# Side-chain changes in a nanobody against a nucleotidyltransferase domain-containing protein

The site on this target, a nucleotidyltransferase domain-containing protein from Gammaproteobacteria, mixes exposed hydrophobic side chains with charged and polar ones. A binder must cover the former while finding partners for any polar groups it shields from water. All structures and binding effects described here are computed estimates and would need testing by experiment.

Target sequence: MKIQNKHKQAIIEIARNTITEPCEILAFGSRVNGDAHDGSDLDLVIISQKQCAIDSEMFVNFKNRLQESNIPILVQVMDWYAIPESFRQNIARKNERLMII

Starting nanobody sequence: EVQVVESGGGLVQPGGSLRLSCAASGFTFDTNYLDYAWYRQAPGNQHERVAIITYRGRISYRDSVKGRFTISRDNAKNTGYLQMNSLKSEDTAVYYCATWDNSGNYRNFNRMYWGQGTQVTVSS

Folding the sequences together gives this model.
Amino acid sequence: MKIQNKHKQAIIEIARNTITEPCEILAFGSRVNGDAHDGSDLDLVIISQKQCAIDSEMFVNFKNRLQESNIPILVQVMDWYAIPESFRQNIARKNERLMII
Amino acid sequence: EVQVVESGGGLVQPGGSLRLSCAASGFTFDTNYLDYAWYRQAPGNQHERVAIITYRGRISYRDSVKGRFTISRDNAKNTGYLQMNSLKSEDTAVYYCATWDNSGNYRNFNRMYWGQGTQVTVSS
Repeated sequence: MKIQNKHKQAIIEIARNTITEPCEILAFGSRVNGDAHDGSDLDLVIISQKQCAIDSEMFVNFKNRLQESNIPILVQVMDWYAIPESFRQNIARKNERLMII
Repeated sequence: EVQVVESGGGLVQPGGSLRLSCAASGFTFDTNYLDYAWYRQAPGNQHERVAIITYRGRISYRDSVKGRFTISRDNAKNTGYLQMNSLKSEDTAVYYCATWDNSGNYRNFNRMYWGQGTQVTVSS
């Protein structure tokens, strides 16, 4: 995905500090599809190994910490098990792994 | 039960304008924590996000609509808006409003609430 390393590492650090369940975090959207510019949003989805939505408090903390951070782009976060099937189909077509927790 | 209802679609000529509304209801918590986003889907295409306004007020647009579309919201009415100007045939699609709750209310947390959509057709 197209993003500065310092911002990528800040996202990874925030995720590790807020999410303690085993999960995979994928990037999708314009920064994966090759359509991104410096101001483009970053779209993330969390897929828990439990095959259900992660704990709500963990999700809120992660999302709020991202929005309160110094990361200069909008980072929009979704939970795989809490979005419509049509969104899952779109993400499944093209994505990149950001991290595994 | 949370509901999201879109309205304001229709048939317009190229260059025309439409204003879409997204009425959100059924929330039992502080609605100042809602994100509003507009997505669209044309036949044979995937959904694409057109615009988003976060609960903190940050706005982002798809490049193809910048300068033509304006997202806004009225938290007192729990309503989001998309003003669409200078419409082109490529803007023809069903437009969906999506909302997310960022308040930490566990009943609505992590859910993307999606309406039934409103058809926008730009044709001469």

Residues are numbered sequentially along each chain, not by an antibody scheme. Initially, the binder's CDR2 loop lies over target Leu74, and CDR3 reaches target Ser56, Lys63 and Met78. The framework meets target Asp41, Asp43 and Phe87. Each candidate is built on the working design, the best so far, and compared with it.

(1) The Ser60Tyr variant's predicted affinity sinks far below that of the starting design. Binder Ser60, in CDR2, hydrogen bonds to target Asp41, whereas the tyrosine variant has no reliable placement on the target. The ring is probably too large for a space that suits a short hydroxyl side chain. Ser60 stays.

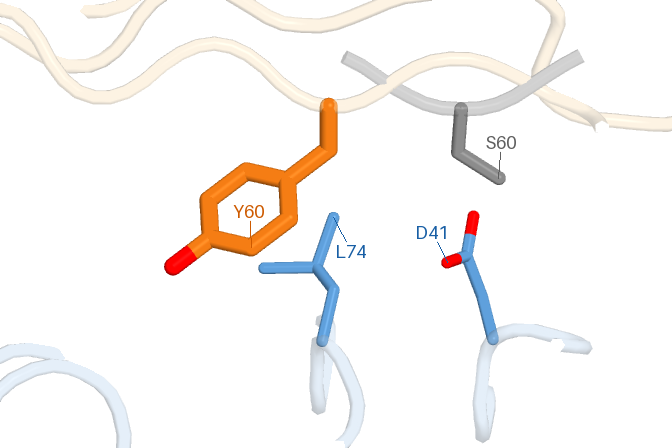
Ser60Tyr is shown beside target Asp41 and Leu74, with the old side chain gray, the new one orange and target residues blue. These views use one predicted model apiece and draw its polar contacts as dashes; the text counts only contacts that most of the models share.

(2) For Trp100Tyr with Phe109Tyr, the prediction is an improvement. In CDR3, Trp100 rests against target Met78, and the smaller Tyr100 meets both Met78 and Gln76. Phe109 lies against target Ser56, while Tyr109 only grazes it, Ala53 and Ala82. Binder Arg58 also stops packing against target Ile73. Tyrosine may better suit the partly polar surface facing position 100, but the two effects cannot be separated. Both changes enter the working design.

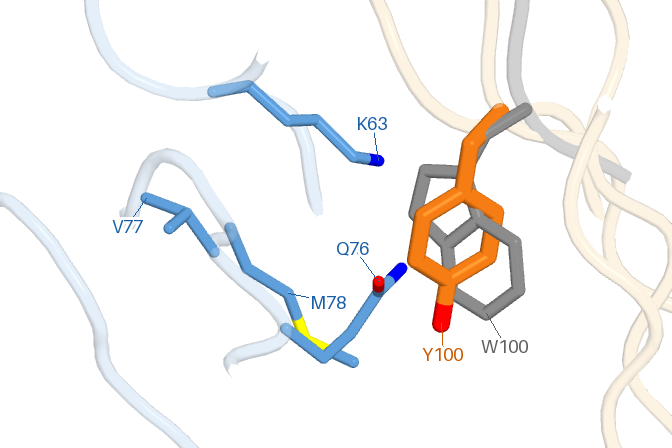
Trp100Tyr is shown with target Lys63, Gln76, Val77 and Met78.

(3) With Arg56Glu and Asn108Arg, the modelled grip on the target is far looser than before. Arg56, in CDR2, forms a salt bridge with target Glu68, and Asn108, in CDR3, brushes target Ser56. The variant finds no convincing binding mode and is dropped. Repulsion between the two glutamates is a plausible cause, although Arg108 may contribute.

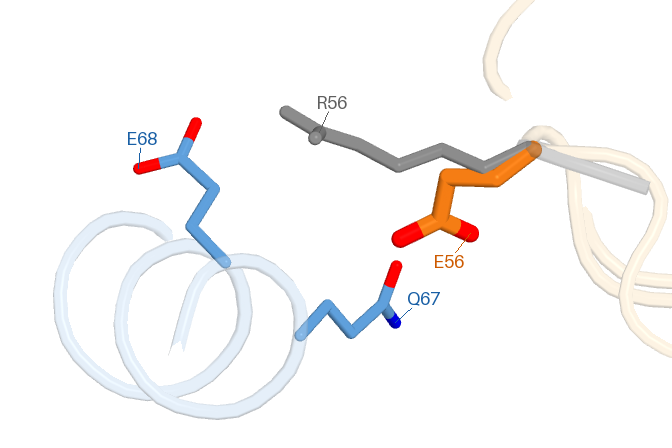
Arg56Glu is shown near target Gln67 and Glu68, with the variant laid onto the earlier design's pose.

(4) Relative to the working design, Asn102Ser makes the predicted interaction weaker. Asn102, in CDR3, sits against target Lys63, which the shorter serine hardly reaches. Binder Asn110 also replaces Arg111 against target Phe59. The longer reach of the amide appears useful, and Asn102 is retained.

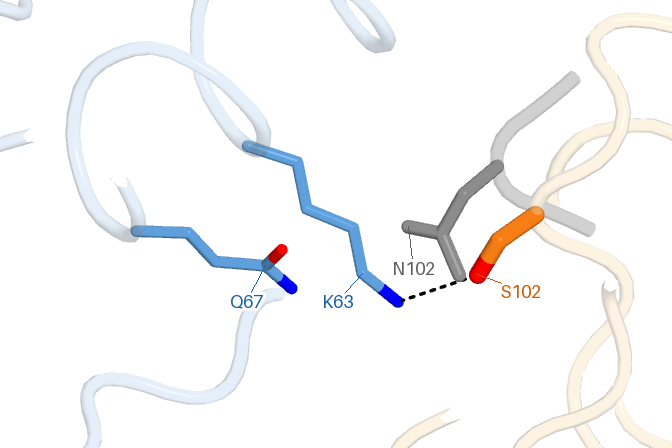
Asn102Ser is shown with target Lys63 and Gln67.

(5) With Ser60Gly and Tyr109Arg introduced, the computed affinity falls. Glycine has no hydroxyl to offer target Asp41, and Arg109 exchanges the tyrosine's light contacts for none that persist. New packing of binder Tyr39 on target Met78, and of binder Arg49 on target Gln76, does not compensate. The lost hydrogen bond may explain the result, but neither change is isolated, and neither is kept.

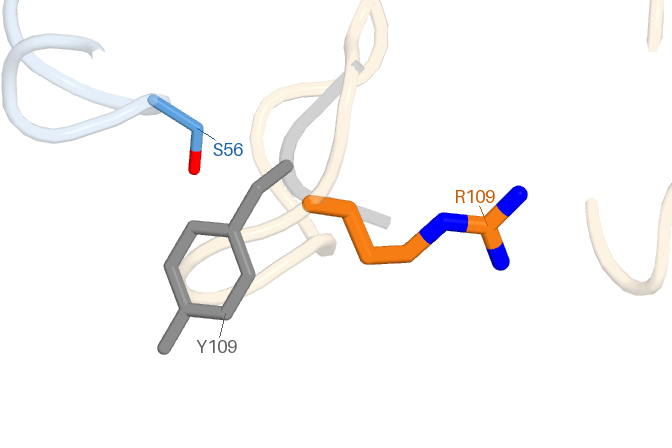
Tyr109Arg is shown near target Ser56.

(6) The variant with Ile52Asn and Arg111Thr is predicted to lose much of its affinity. Ile52, in CDR2, leans on target Gln76, while Arg111, in CDR3, hydrogen bonds to target Ser56 and lies against Phe59. The replacements offer less hydrophobic surface and less reach, respectively. Either could explain why no dependable complex emerges, and the pair is set aside.

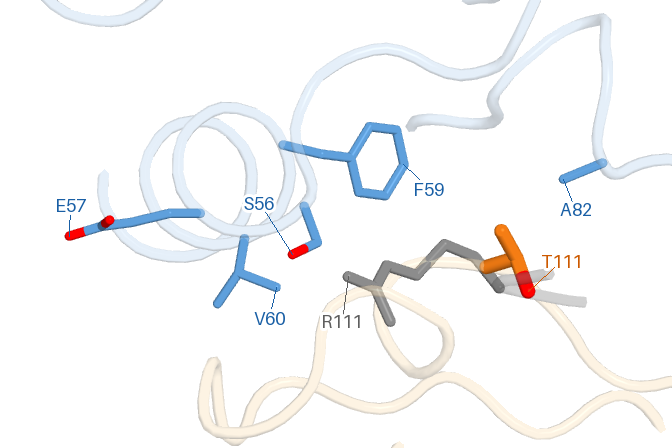
Arg111Thr is shown with target Ser56, Glu57, Phe59, Val60 and Ala82.

(7) With Asp35Leu and Tyr55Met, the expected affinity drops far below that of the working design. Binder Asp35, in CDR1, forms a salt bridge with target Lys63, and Tyr55, in CDR2, hydrogen bonds to target Asn64. Nonpolar replacements cannot reproduce these interactions, which may be why the variant's position is uncertain. Neither is adopted.

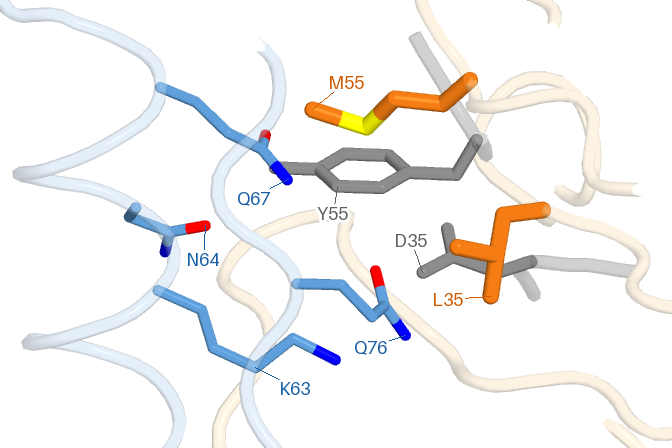
Asp35Leu and Tyr55Met are shown with target Lys63, Asn64, Gln67 and Gln76.

(8) Ile52Lys with Arg58Val amounts to a large predicted setback. The original CDR2 residues rest on target Gln76 and Leu74, respectively, and the variant cannot be placed with confidence. Lysine may bury an unpaired charge, and valine may be too short to cover the leucine. The working design is unchanged.

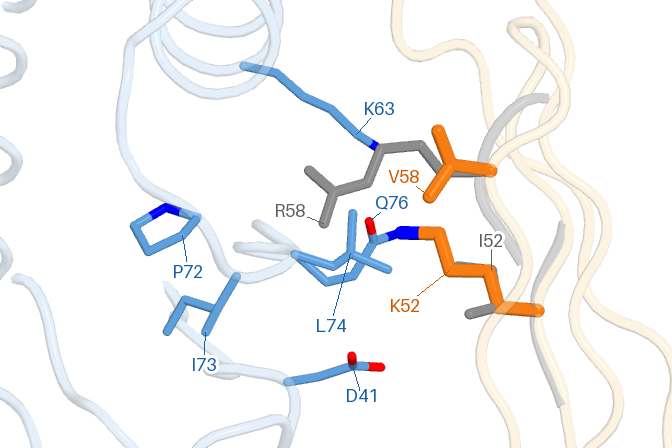
Ile52Lys and Arg58Val are overlaid on the earlier design's pose, near target Pro72, Ile73, Leu74 and Gln76.

(9) With Thr54Asn and Ser60His, the predicted hold on the target is much looser. In CDR2, Thr54 contacts target Leu74 and Ser60 bonds to target Asp41, but the variant has no well-defined bound arrangement. Crowding by a ring at position 60 would agree with candidate 1, though losing the threonine methyl group could also matter. Both changes are discarded.

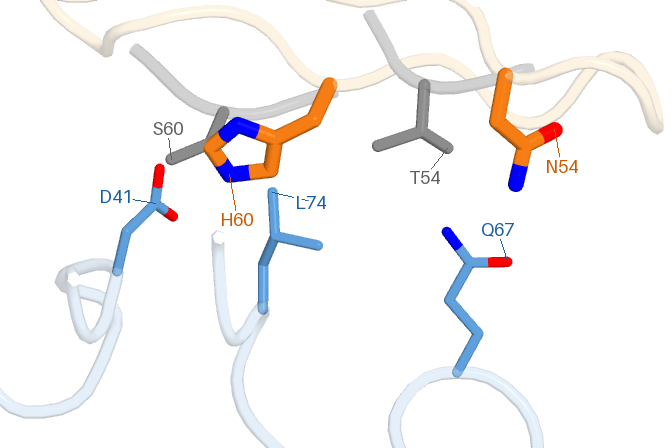
Ser60His and Thr54Asn are shown with target Asp41, Gln67 and Leu74.

(10) Relative to the working design, Tyr100Phe with Met112Ser makes the modelled interaction neither stronger nor weaker. Phe100 keeps contact with target Met78 but not Gln76. Also in CDR3, Met112 covers target Ile83, Pro84 and Phe87, whereas serine hydrogen bonds to the backbone of target Ala82. Binder Tyr39 and Arg49 gain packing, while Thr54 and Tyr106 lose it. These shifts may roughly cancel, and the pair is not carried forward.

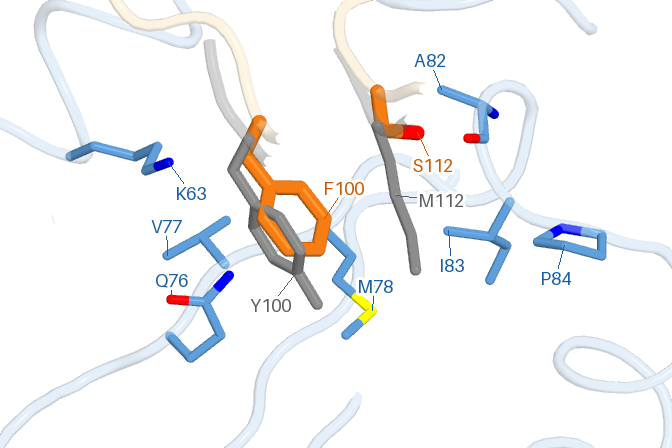
Tyr100Phe and Met112Ser are shown with target Gln76, Met78, Ala82, Ile83 and Pro84.

(11) With Ser60Tyr and Met112Ser introduced, the predicted affinity falls steeply. The side chains that bond to target Asp41 and cover target Ile83, Pro84 and Phe87 are both replaced, and no credible complex results. Tyr60 is the likelier cause, since it is damaging alone in candidate 1, while Ser112 is tolerated in candidate 10. The working design stands.

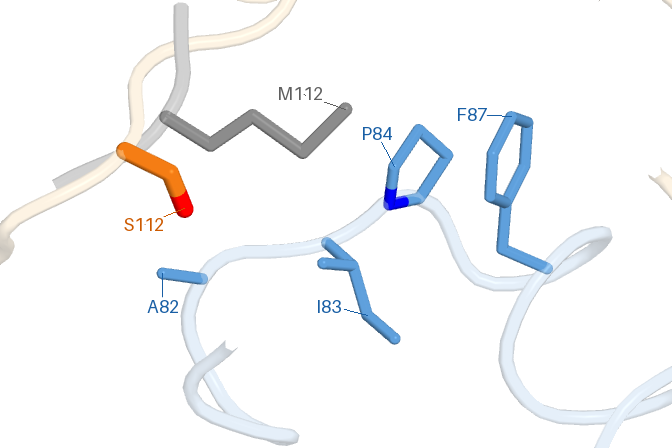
Met112Ser is shown with target Ala82, Ile83, Pro84 and Phe87.

(12) The variant with Thr54Ile and Tyr55His is expected to keep about the same affinity. Ile54 preserves the contact with target Leu74 and adds Gln67. His55 only skims target Asn64, to which tyrosine hydrogen bonds, and binder Tyr106 stops packing against target Ser56. Added packing may offset these losses. Neither change is taken up.

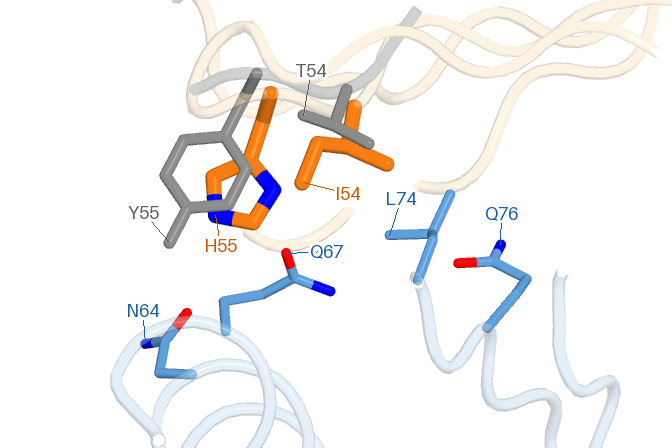
Thr54Ile and Tyr55His are shown with target Asn64, Gln67, Leu74 and Gln76.

(13) The Arg58Asp variant's computed affinity sinks far below that of the working design. Binder Arg58 lies along target Leu74, and with aspartate there the nanobody has no settled orientation. A short carboxylate is probably a poor cover for leucine, and nearby acidic target residues may repel it. Arg58 stays.

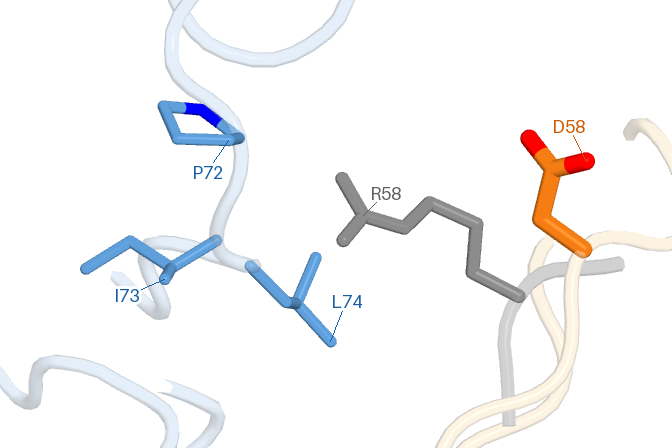
Arg58Asp is shown with target Pro72, Ile73 and Leu74.

(14) For Tyr106Pro with Tyr109Leu, the computed result is an improvement. In CDR3, Tyr106 presses on target Ser56, which proline only brushes. Leu109 is as peripheral as the tyrosine it replaces, grazing target Tyr81 and Ala82, and binder Asp63 loses its hydrogen bond to target His37. The contacts do not explain the gain, though proline might stiffen the loop favorably. Both changes join the working design.

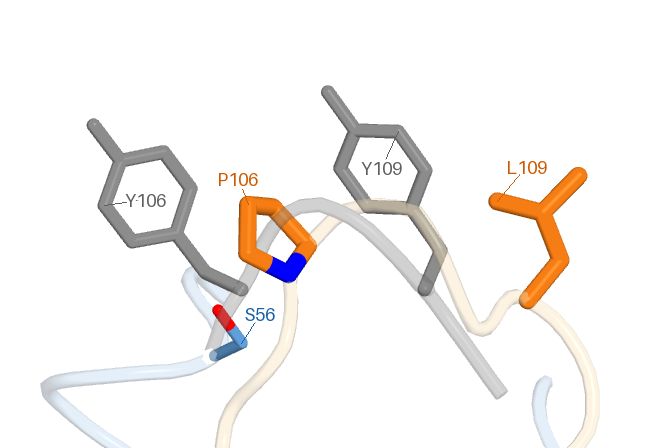
Tyr106Pro and Tyr109Leu are shown near target Ser56.

(15) With Gly104Met and Arg111Lys, the modelled grip is far looser than before. Binder Arg111 packs against target Phe59 and Ala82, forms a salt bridge with Asp79 and shares a backbone hydrogen bond with Ala82. Lysine retains only a faint contact with Ala82, suggesting that charge alone is insufficient. In the same loop, Met104 meets target Glu57 and Val60 but loses glycine's backbone bond to Ser56. Elsewhere, the bond to target His37 returns, while binder Arg62 loses its salt bridge to target Asp35 and binder Met112 leaves target Pro84. Either change could be responsible, and both are dropped.

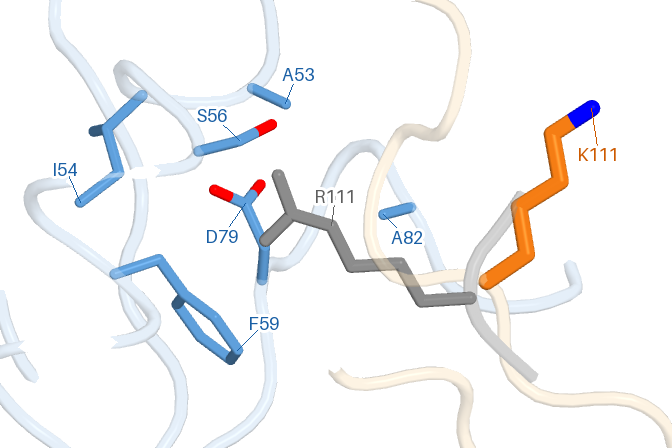
Arg111Lys is shown with target Ser56, Phe59, Asp79 and Ala82.

(16) Relative to the working design, Gly104Ala makes the predicted interaction stronger. Alanine keeps the backbone hydrogen bond to target Ser56 and adds packing against Glu57 and Val60. Binder Arg56 gains a hydrogen bond to target Gln67, while binder Asp35 loses its salt bridge to target Lys63. The methyl group seems to fill a small gap without displacing the backbone, and the change is kept.

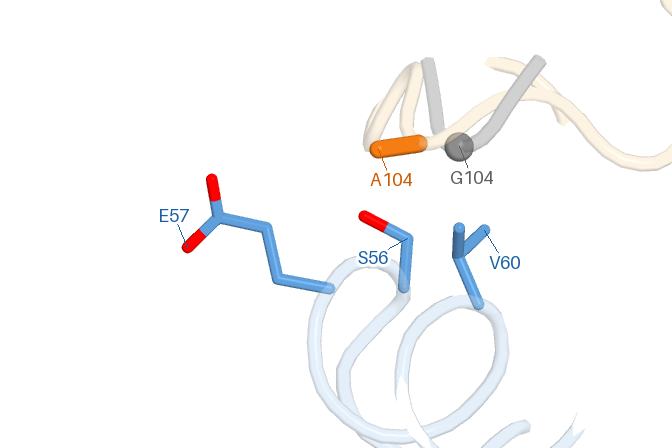
Gly104Ala is shown with target Ser56, Glu57 and Val60.

(17) With Ser60Arg and Ala104Gly introduced, the expected affinity falls sharply. Arg60 rests on target Leu74 without serine's bond to Asp41, and Gly104 gives up the packing against target Glu57 and Val60. Among other shifts, binder Asp35 returns from target Gln76 to Lys63, and binder Trp114 loses a hydrogen bond to target Ser86. Undoing the previous gain probably explains part of the loss, and bulk at position 60 the rest. Neither change is retained.

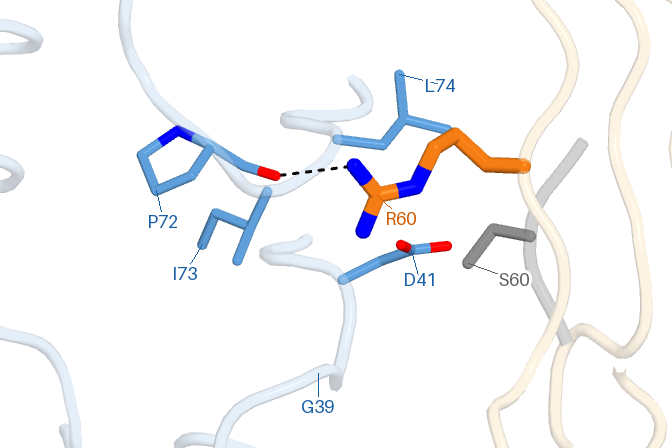
Ser60Arg is shown with target Gly39, Asp41, Pro72, Ile73 and Leu74.

The best design overall is candidate 16, which differs from the start by Trp100Tyr, Gly104Ala, Tyr106Pro and Phe109Leu, all in CDR3. It is predicted to bind far better than the start, with a confidently modelled interface.

Final sequence: EVQVVESGGGLVQPGGSLRLSCAASGFTFDTNYLDYAWYRQAPGNQHERVAIITYRGRISYRDSVKGRFTISRDNAKNTGYLQMNSLKSEDTAVYYCATYDNSANPRNLNRMYWGQGTQVTVSS

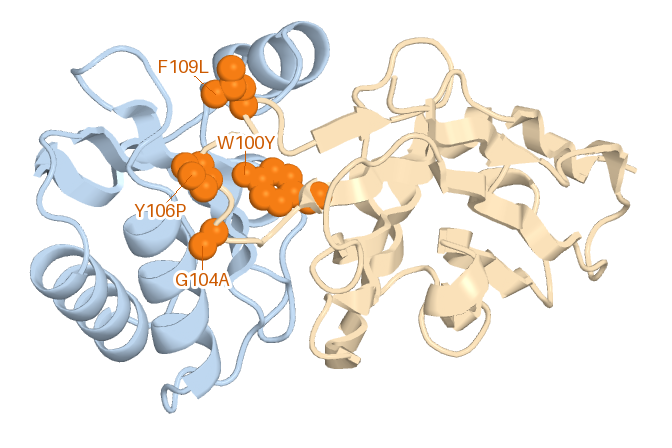
The final complex shows the target in pale blue and the binder in pale orange, with side chains that differ from the start as orange spheres.

Against this target, the predictions favor a CDR2 with a small hydrogen-bonding serine at position 60, facing target Asp41, and a long arginine at 58, over target Leu74. In CDR3 they favor asparagine at 102 for target Lys63 and alanine at 104 for target Glu57 and Val60. Paired changes give less direct support for hydrophobic Ile52, an aromatic ring at 100 over target Met78, arginines at 56 and 111, and Pro106 with Leu109 at the edge. In the modelled framework, Arg49 pairs with target Asp41 and Asp43, while Tyr39 and Trp114 cover target Phe87. The predictions argue against bulky residues at binder position 60, an acid at 58 and probably at 56, and replacing both polar contacts at 35 and 55 with nonpolar side chains.